Nanobody design against a Streptomycetaceae pyridoxamine 5'-phosphate oxidase

Target oxidase: MEETSGTQDAGGPAEGAARAGCPDGIRRALAEHTTVTLAYADEDGPQACAVLYAAGTTPDGAPALYFVTAAHTRHGRALGRPGARAAFTVQRDGQEWSGLRGVQGRGGCRPLSGAERDAGWRAYTARFPFVAADDRLRAALERTALWELRPDWLRLIDNAQGFGHKEEWGV

Starting nanobody: EVQLVESGGGLVQPGRSLTLSCAASGSTFRFHLMGWYRQAPGKQRELVAAILMEFTAYADSVKGRFTISRDNAKNSIYLQMNSLRPEDTALYYCARTEGVTKTPKYWGQGTQVTVSS

This is the structural model for those sequences.
């Protein structure tokens, strides 16, 4: 184990093992939340913001976080640059120490188009049915880009499985 | 528990303006779908305007005349109603939809708007 450290501090797994699926525990933890805190950098230094997101799976089985935001927001301008990356956390407020549970990660961030957008949009509306329940709200959101954060590293912390319990996944 | 309190209704003449307010207790609005609904006597309740994050939507009958807005610091949403018509007469409700549902979970008690000569 595994108790001594999170073994993937800097790199992903070896290329021969790089396509091992994201553990179910991490996938479930990502699906438990609706708000993600994004961390990114711009000209003013480190920045953070929260957005509504839906967890999903790409056609090749990789985890993804989908969110809708306007390109003119501070985070939209920063994340709209080619090759933009963000780190993130998801967790519930008000947790007891012995039950701390959350996911942290990082990855590439980009607006989606075409079939990838359609797939992400299905995940988003499945998570937030009220988006699909009113055509006018749906149309307003659909005029704005759907974004994907594709993690290349994830860490679940879950004290309920034992103090300091961690699971990691990386590409 | 979320409580929603509307204010700002009243009697106004056609063509005039009115601003409705809705304050929420103890909760942030930014990540919840908030909306204004209205119910005229003998009619079903209908969506008037909705806001989620930076995005807004309006019923066709009010588009261009009404504006929904949000002040996160005050945990409040507003409905600016311009060019009011007798057809806008209704009990106006503030509502909040929770995460995974299609319809609002929390409703205010409503504020009456009456547009007449």
């Amino acid at each position: 184990m595994e108790e001594t450290s999170g073994t993937q501090d800097a790199g992903g797994p070896a290329e021969g093992a790089a396509r091992a699926g994201c553990p179910d525990g991490i996938r479930r933890a990502l699906a438990e939340h609706t708000t993600v805190t994004l961390a990114y950098a711009d000209e003013d230094g480190p920045q953070a913001c929260a957005v509504l997101y839906a967890a999903g799976t790409t056609p090749d089985g990789a985890p993804a976080l989908y969110f809708v935001t306007a390109a003119h927001t501070r985070h939209g301008r920063a994340l709209g640059r080619p090759g933009a990356r963000a780190a993130f956390t998801v967790q519930r407020d008000g947790q007891e120490w012995s039950g701390l549970r959350g996911v942290q990660g990082r990855g590439g961030c980009r607006p989606l188009s075409g079939a990838e957008r359609d797939a992400g949009w299905r995940a988003y509306t499945a998570r937030f049915p009220f988006v699909a329940a009113d055509d006018r709200l749906r149309a307003a959101l659909e005029r704005t880009a759907l974004w994907e954060l594709r993690p290349d590293w994830l860490r679940l912390i879950d004290n309920a499985q034992g103090f300091g319990h961690k699971e990691e996944w990386g590409v | 528990e979320v409580q929603l309190v509307e204010s700002g209704g009243g009697l106004v003449q056609p063509g005039r303006s009115l601003t409705l307010s809705c304050a929420a207790s103890g909760s942030t609005f930014r990540f919840h779908l908030m909306g204004w609904y209205r119910q005229a006597p003998g009619k079903q309740r209908e969506l008037v305007a909705a806001i989620l994050m930076e995005f807004t939507a309006y019923a066709d009958s009010v588009k261009g005349r009404f504006t929904i807005s949000r002040d996160n610091a005050k945990n409040s949403i507003y409905l600016q109603m311009n060019s009011l018509r007798p057809e806008d007469t209704a009990l106006y409700y503030c509502a909040r939809t929770e995460g995974v549902t299609k319809t609002p979970k929390y409703w205010g008690q409503g504020t009456q708007v009456t547009v007449s000569s």

The site combines strand residues of the target (T35, A50 to L52, V68) with helices and loops running from R127 to T144. At the start, binder CDR1 and CDR2 cover the strands and reach target L137 and L141, while CDR3 lies along target R127 to F130. Binder L33, L52 and T97 gather around target F130, whose backbone forms a hydrogen bond with that of binder T101.

Numbering is sequential along each chain and follows no antibody scheme. All structures here are predicted, and every effect on binding is a computed judgment of the modelled interface, not a measurement.

Trial 1 makes three swaps in CDR3: E98K, V100P and T103P. V100 rests against target R127, while the other two have no lasting contact. The variant scores far below the starting design, which remains the incumbent. No reliable pose emerges, so the cause is open, though a charge reversal and two new prolines could well disturb the loop.

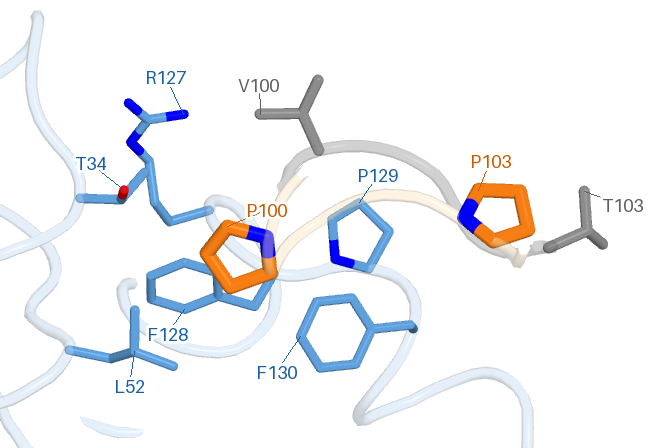
V100P and T103P laid onto the earlier pose near target R127 to F130, with old side chains gray, new ones orange and target residues blue. The close-ups each come from a single predicted structure, whose polar contacts are dashed; some don't hold up in repeat predictions, and the text doesn't count them.

Trial 2 tests F55H in CDR2, where the phenylalanine sits among target V68, T69, L141 and T144. The swap is predicted to impair binding, and the binder can no longer be placed with confidence. Histidine keeps a ring but is smaller and more polar, which probably suits this largely hydrophobic patch poorly.

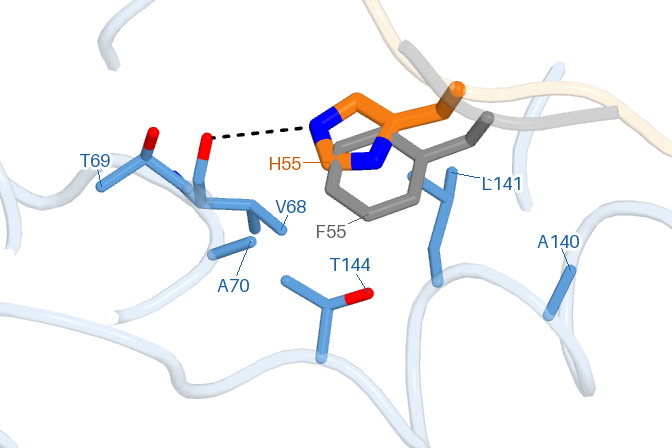
F55H with target V68, T69, L141 and T144.

Trial 3 combines T56I and A57V in CDR2 with V100P in CDR3. T56 grazes target A140, A57 lies against target R136 and L137, and V100 meets target R127. The variant is expected to be a stronger binder and becomes the incumbent. V57 keeps the same partners, I56 has no steady contact, and P100 brushes target R127 and P129. Valine may fill the space beside target L137 better than alanine, but no swap is isolated. V100P is evidently tolerable in this company.

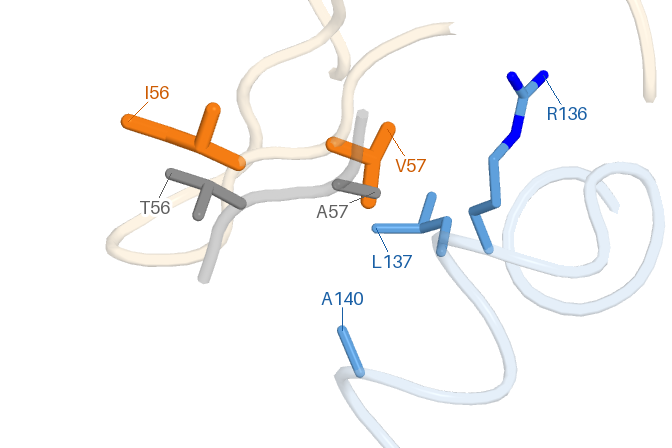
A57V and T56I beside target R136, L137 and A140.

Trial 4 changes each CDR with F31R, F55L and K102H. F31 covers target T35, A50, V51 and L52, F55 contacts target V68, L141 and T144, and K102 lies along target P129 and A133. The set is computed to be highly unfavorable and yields no dependable pose. Putting a charge on the mostly nonpolar strand surface is a plausible cause, although the other swaps may contribute.

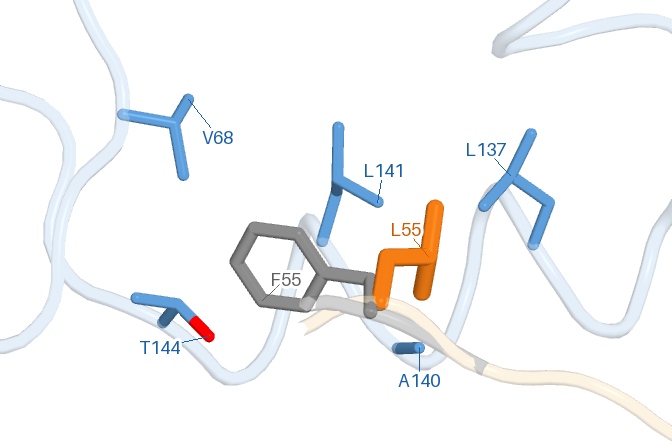
F55L laid onto the earlier pose, with target V68, L141 and T144.

Trial 5 makes the single swap E54T in CDR2, where the glutamate only skims target T69 and A70. It scores far below the incumbent, with no trustworthy placement. Such light contacts do not explain so large a loss. The glutamate may support the CDR2 turn or offer a polar reach that threonine lacks.

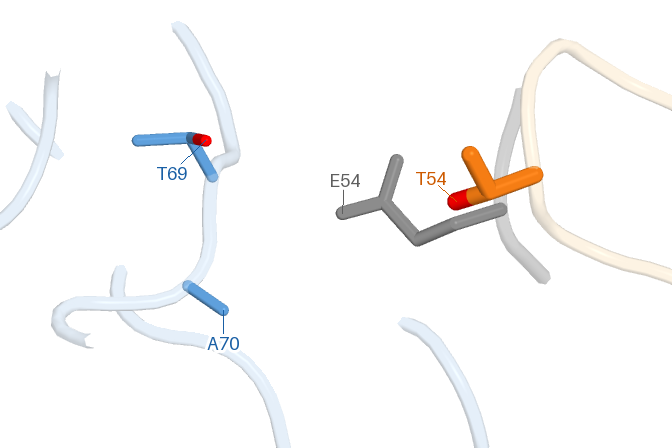
E54T next to target T69 and A70.

Trial 6 brings together L33F, E54L and K102T. L33 in CDR1 touches target F130 and L137, E54 lightly meets target T69 and A70, and K102 contacts target P129 and A133. This variant is expected to be a much weaker binder, and its pose is unresolved. Losing E54 could be enough, given trial 5, though a larger ring at position 33 might also crowd target F130.

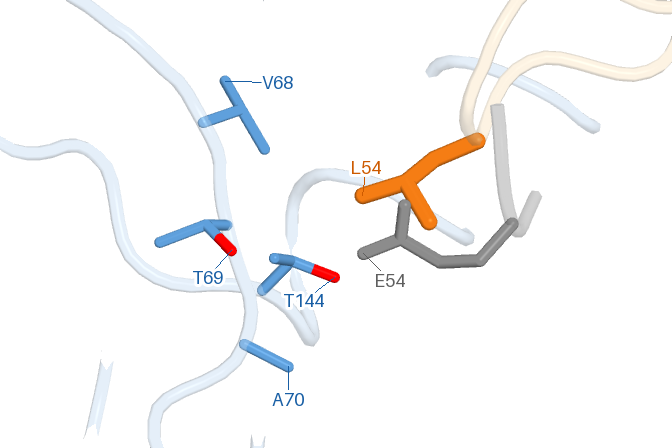
E54L with target V68, T69, A70 and T144.

Trial 7 tries F31L, M53E and G99S. F31 sits on target T35 and A50 to L52, M53 in CDR2 also leans on target L52, and G99 in CDR3 passes lightly over target R127 to F130. Together the swaps are predicted to impair binding severely, leaving no credible pose. A carboxylate beside the target leucine could be costly, but its effect cannot be separated from the others.

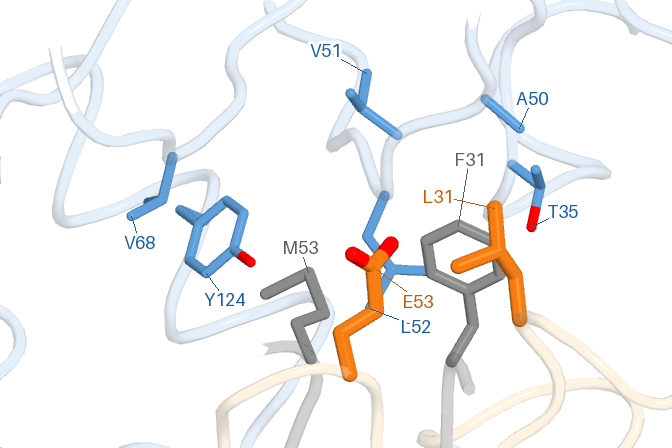
F31L and M53E near target T35, A50, V51 and L52.

Trial 8 tests R30H in CDR1, where the arginine donates a hydrogen bond to the backbone of target A50. The variant scores about level with the incumbent and is not carried forward. H30 makes no lasting contact, so the bond appears to be worth little, perhaps because water can satisfy the same groups.

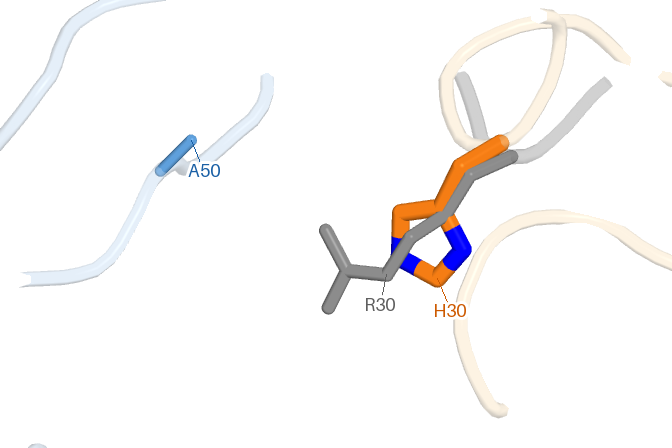
R30H beside target A50.

Trial 9 introduces V57R, T97M and K102I. V57 rests on target R136 and L137, T97 on target F130, and K102 on target P129 and A133. The combination is computed to be unfavorable, and the pose shifts. Binder R57, I102, A50 and F55 now meet target F130, with F55 also reaching target V131, while M97 has no steady partner. Binder L33 loses target L137, binder F55 loses target T144, and the backbone bond from binder T101 disappears. An arginine placed near target R136 may drive the move through repulsion, and the new contacts apparently do not repay the lost ones.

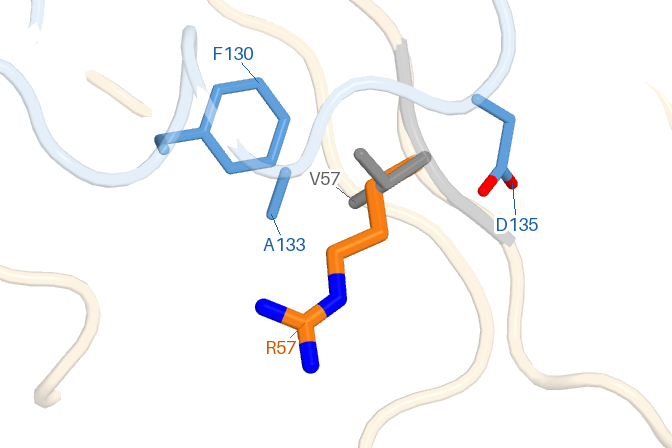
V57R with target F130, A133 and D135, the old binder laid onto the new pose.

Trial 10 makes E98Y, at a CDR3 residue in marginal contact with target F130. It scores below the incumbent. The tyrosine finds no stable partner, and although binder F55 gains target T69, binder T101 loses its backbone bond to target F130. The effect is probably indirect, through the shape of CDR3.

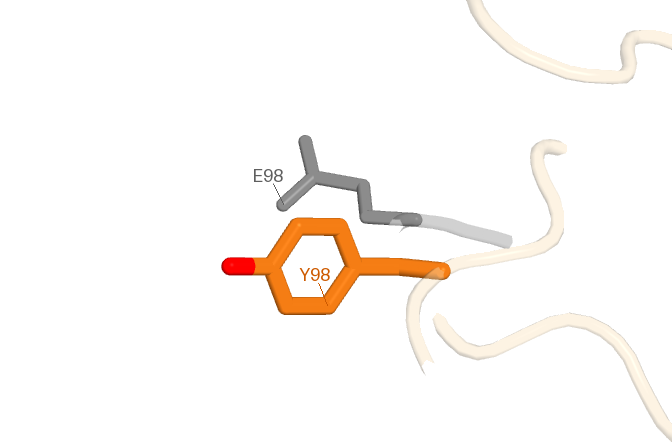
E98Y, with no target residue near enough to be drawn.

Trial 11 puts T97P at the base of CDR3, where the threonine contacts target F130. The result is expected to be a far weaker binder, and no pose is dependable. Proline removes a backbone NH and restricts the chain, which may distort the loop as it leaves the framework.

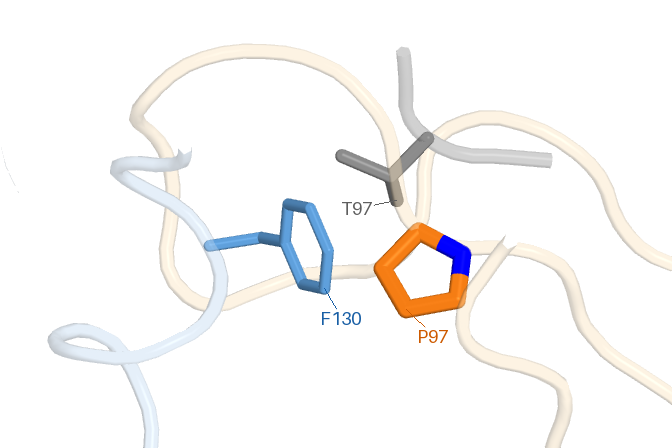
T97P next to target F130.

Trial 12 combines E54L, T97V and G99D. T97 presses on target F130, while E54 just reaches target T69 and A70 and G99 skirts target R127 to F130. The variant scores far below the incumbent and cannot be placed reliably. Every replacement of E54 so far has come with a large predicted loss, which makes E54L a suspect without clearing the CDR3 swaps.

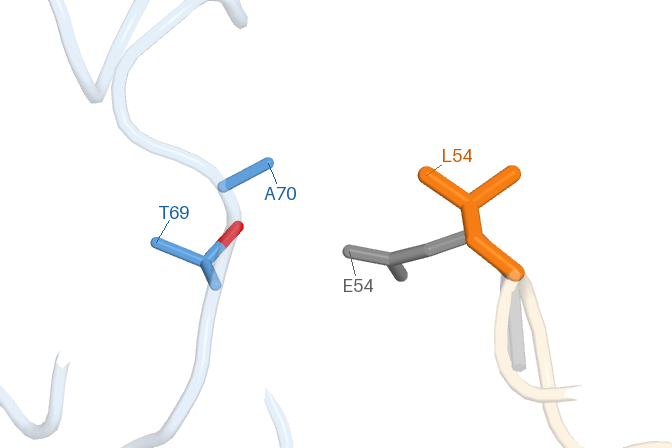
E54L laid onto the earlier pose, beside target T69 and A70.

Trial 13 pairs the reversion I56T with T97I and G99E. I56 has no regular contact, T97 meets target F130, and G99 lightly touches target R127 to F130. These swaps are computed to be strongly unfavorable, with no settled pose to inspect. Two changes close together in CDR3 may alter its fit around target F130, but the responsible swap is unknown.

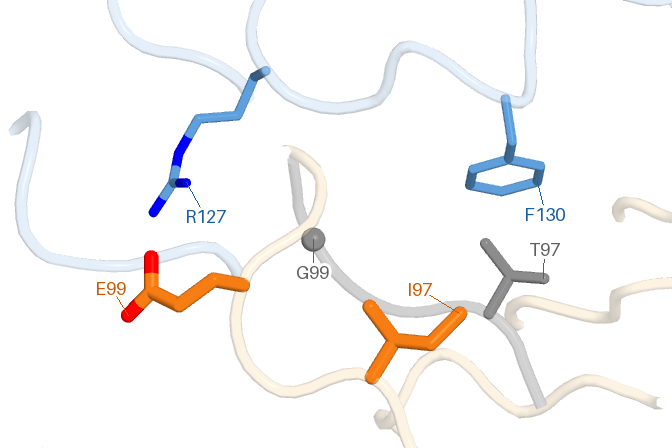
G99E and T97I with target R127 and F130.

Trial 14 tests Y58Q at the end of CDR2, where the binder backbone forms a hydrogen bond with target R136. Predicted binding is essentially unchanged, and the incumbent keeps its tyrosine. Q58 makes the same bond, as is reasonable for an interaction that does not use the binder's side chain.

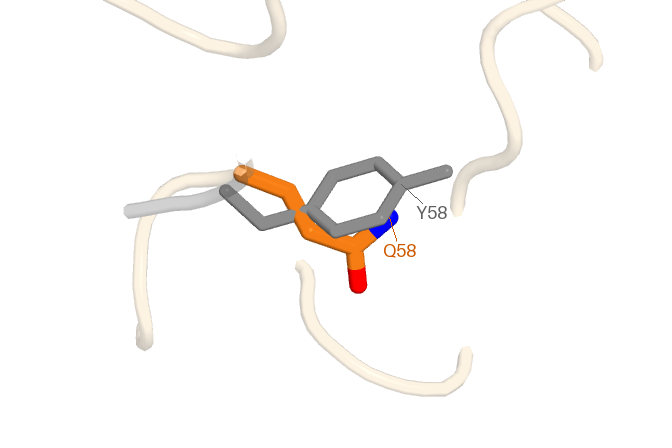
Y58Q, with no target residue within drawing range.

Trial 15 makes L52S in the binder's CDR2, where the leucine lies against target F130. The swap is predicted to impair binding greatly, and the pose becomes uncertain. A small polar serine probably leaves a gap in the hydrophobic cluster around that ring.

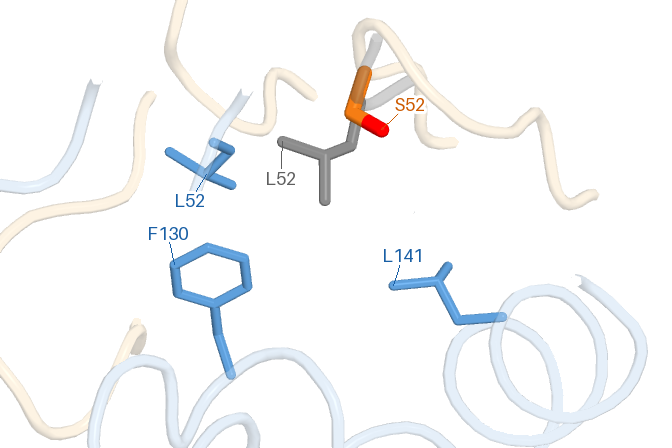
Binder L52S laid onto the earlier pose, with target L52, F130 and L141.

Trial 16 takes F31L alone, at the CDR1 position covering target T35, A50, V51 and L52. It scores above the incumbent and replaces it. L31 keeps all those partners, and binder E54 now sits firmly against target A70. Leucine may fit the strand surface more comfortably while remaining hydrophobic. This also suggests that the loss in trial 7 involves M53E, G99S or both.

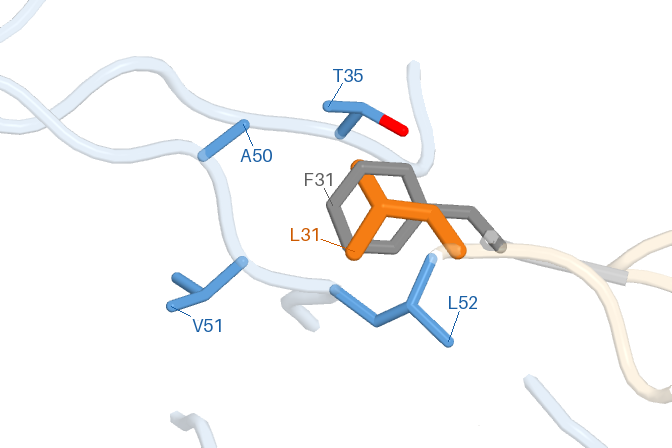
F31L against target T35, A50, V51 and L52.

Trial 17 applies H32Y, E98K and G99E. H32 in CDR1 has no steady contact, E98 grazes target F130, and G99 brushes target R127 to F130. The variant is expected to be a much weaker binder. None of the new side chains holds onto the target. Binder T97 loses target F130, binder K102 loses target P129, and the backbone bond from binder T101 is gone. CDR3 seems to loosen with nothing gained in return. E98K is a reasonable suspect, since trials 1 and 10 also replace E98 and score lower.

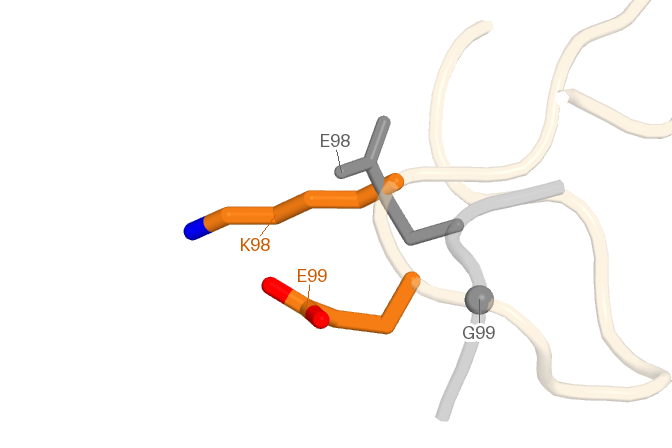
G99E and E98K, with the old binder laid onto the new pose and no target residue close enough to draw.

Trial 18 applies T97L, G99E and P104E, all in CDR3. T97 contacts target F130, G99 skims target R127 to F130, and P104 has no lasting partner. The set is predicted to improve binding and becomes the incumbent. L97 keeps target F130, and neither new glutamate makes steady contact. Binder P100 now rests on target L52 and F128, and binder T103 on target P129. In exchange, binder M53 leaves target L52, binder K102 leaves target P129, and binder T101 loses its backbone bond. The loop appears to trade that bond for new packing. Leucine may suit the target ring well, but the credit cannot be divided. G99E, also present in trials 13 and 17, is clearly acceptable in some settings.

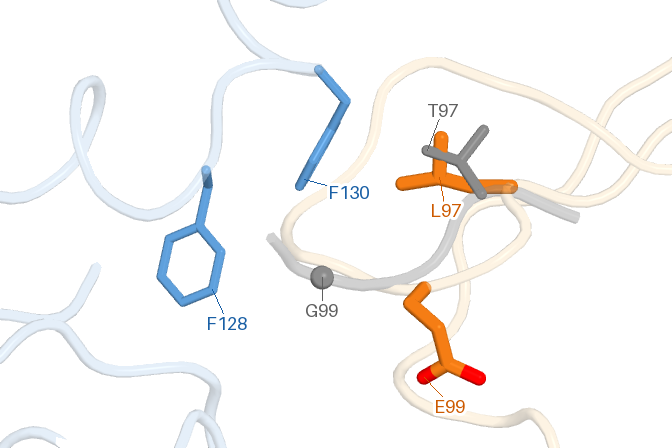
T97L and G99E near target F128 and F130.

The best design overall is that of trial 18, carrying F31L, T56I, A57V, T97L, G99E, V100P and P104E. It scores far above the start, although confidence in its modelled interface is only moderate.

Final nanobody: EVQLVESGGGLVQPGRSLTLSCAASGSTFRLHLMGWYRQAPGKQRELVAAILMEFIVYADSVKGRFTISRDNAKNSIYLQMNSLRPEDTALYYCARLEEPTKTEKYWGQGTQVTVSS

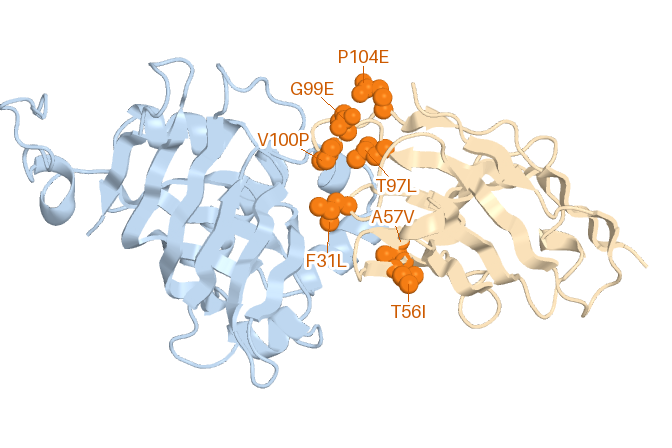
The whole final complex, with the target pale blue, the binder pale orange and side chains that differ from the start as orange spheres.

The predictions favor a binder that surrounds target F130 with aliphatic side chains, here L33, L52 and L97. They also favor leucine over phenylalanine at binder position 31, against the target strands, and phenylalanine at 55, against target V68, T69, L141 and T144. Binder E54 supplies the polar anchor: in the final model it forms hydrogen bonds with target T69 and the backbone of target A70, and also contacts target T73. Binder V57 on target R136, P100 on target L52 and F128, and T103 on target P129 complete the interface, though V57, L97 and P100 are supported only as parts of combinations.

Binder positions 30 and 58 tolerate the swaps tried, and the backbone bond from binder T101 appears dispensable when CDR3 finds suitable packing instead. Single swaps in the binder argue against serine at 52, threonine at 54, histidine at 55, proline at 97 and tyrosine at 98. Combined swaps argue less firmly against charges at 31, 53 and 57 and lysine at 98. Overall, the predictions favor keeping the hydrophobic contacts nonpolar, retaining binder E54 and E98, and judging CDR3 swaps by how the whole loop settles around target F130.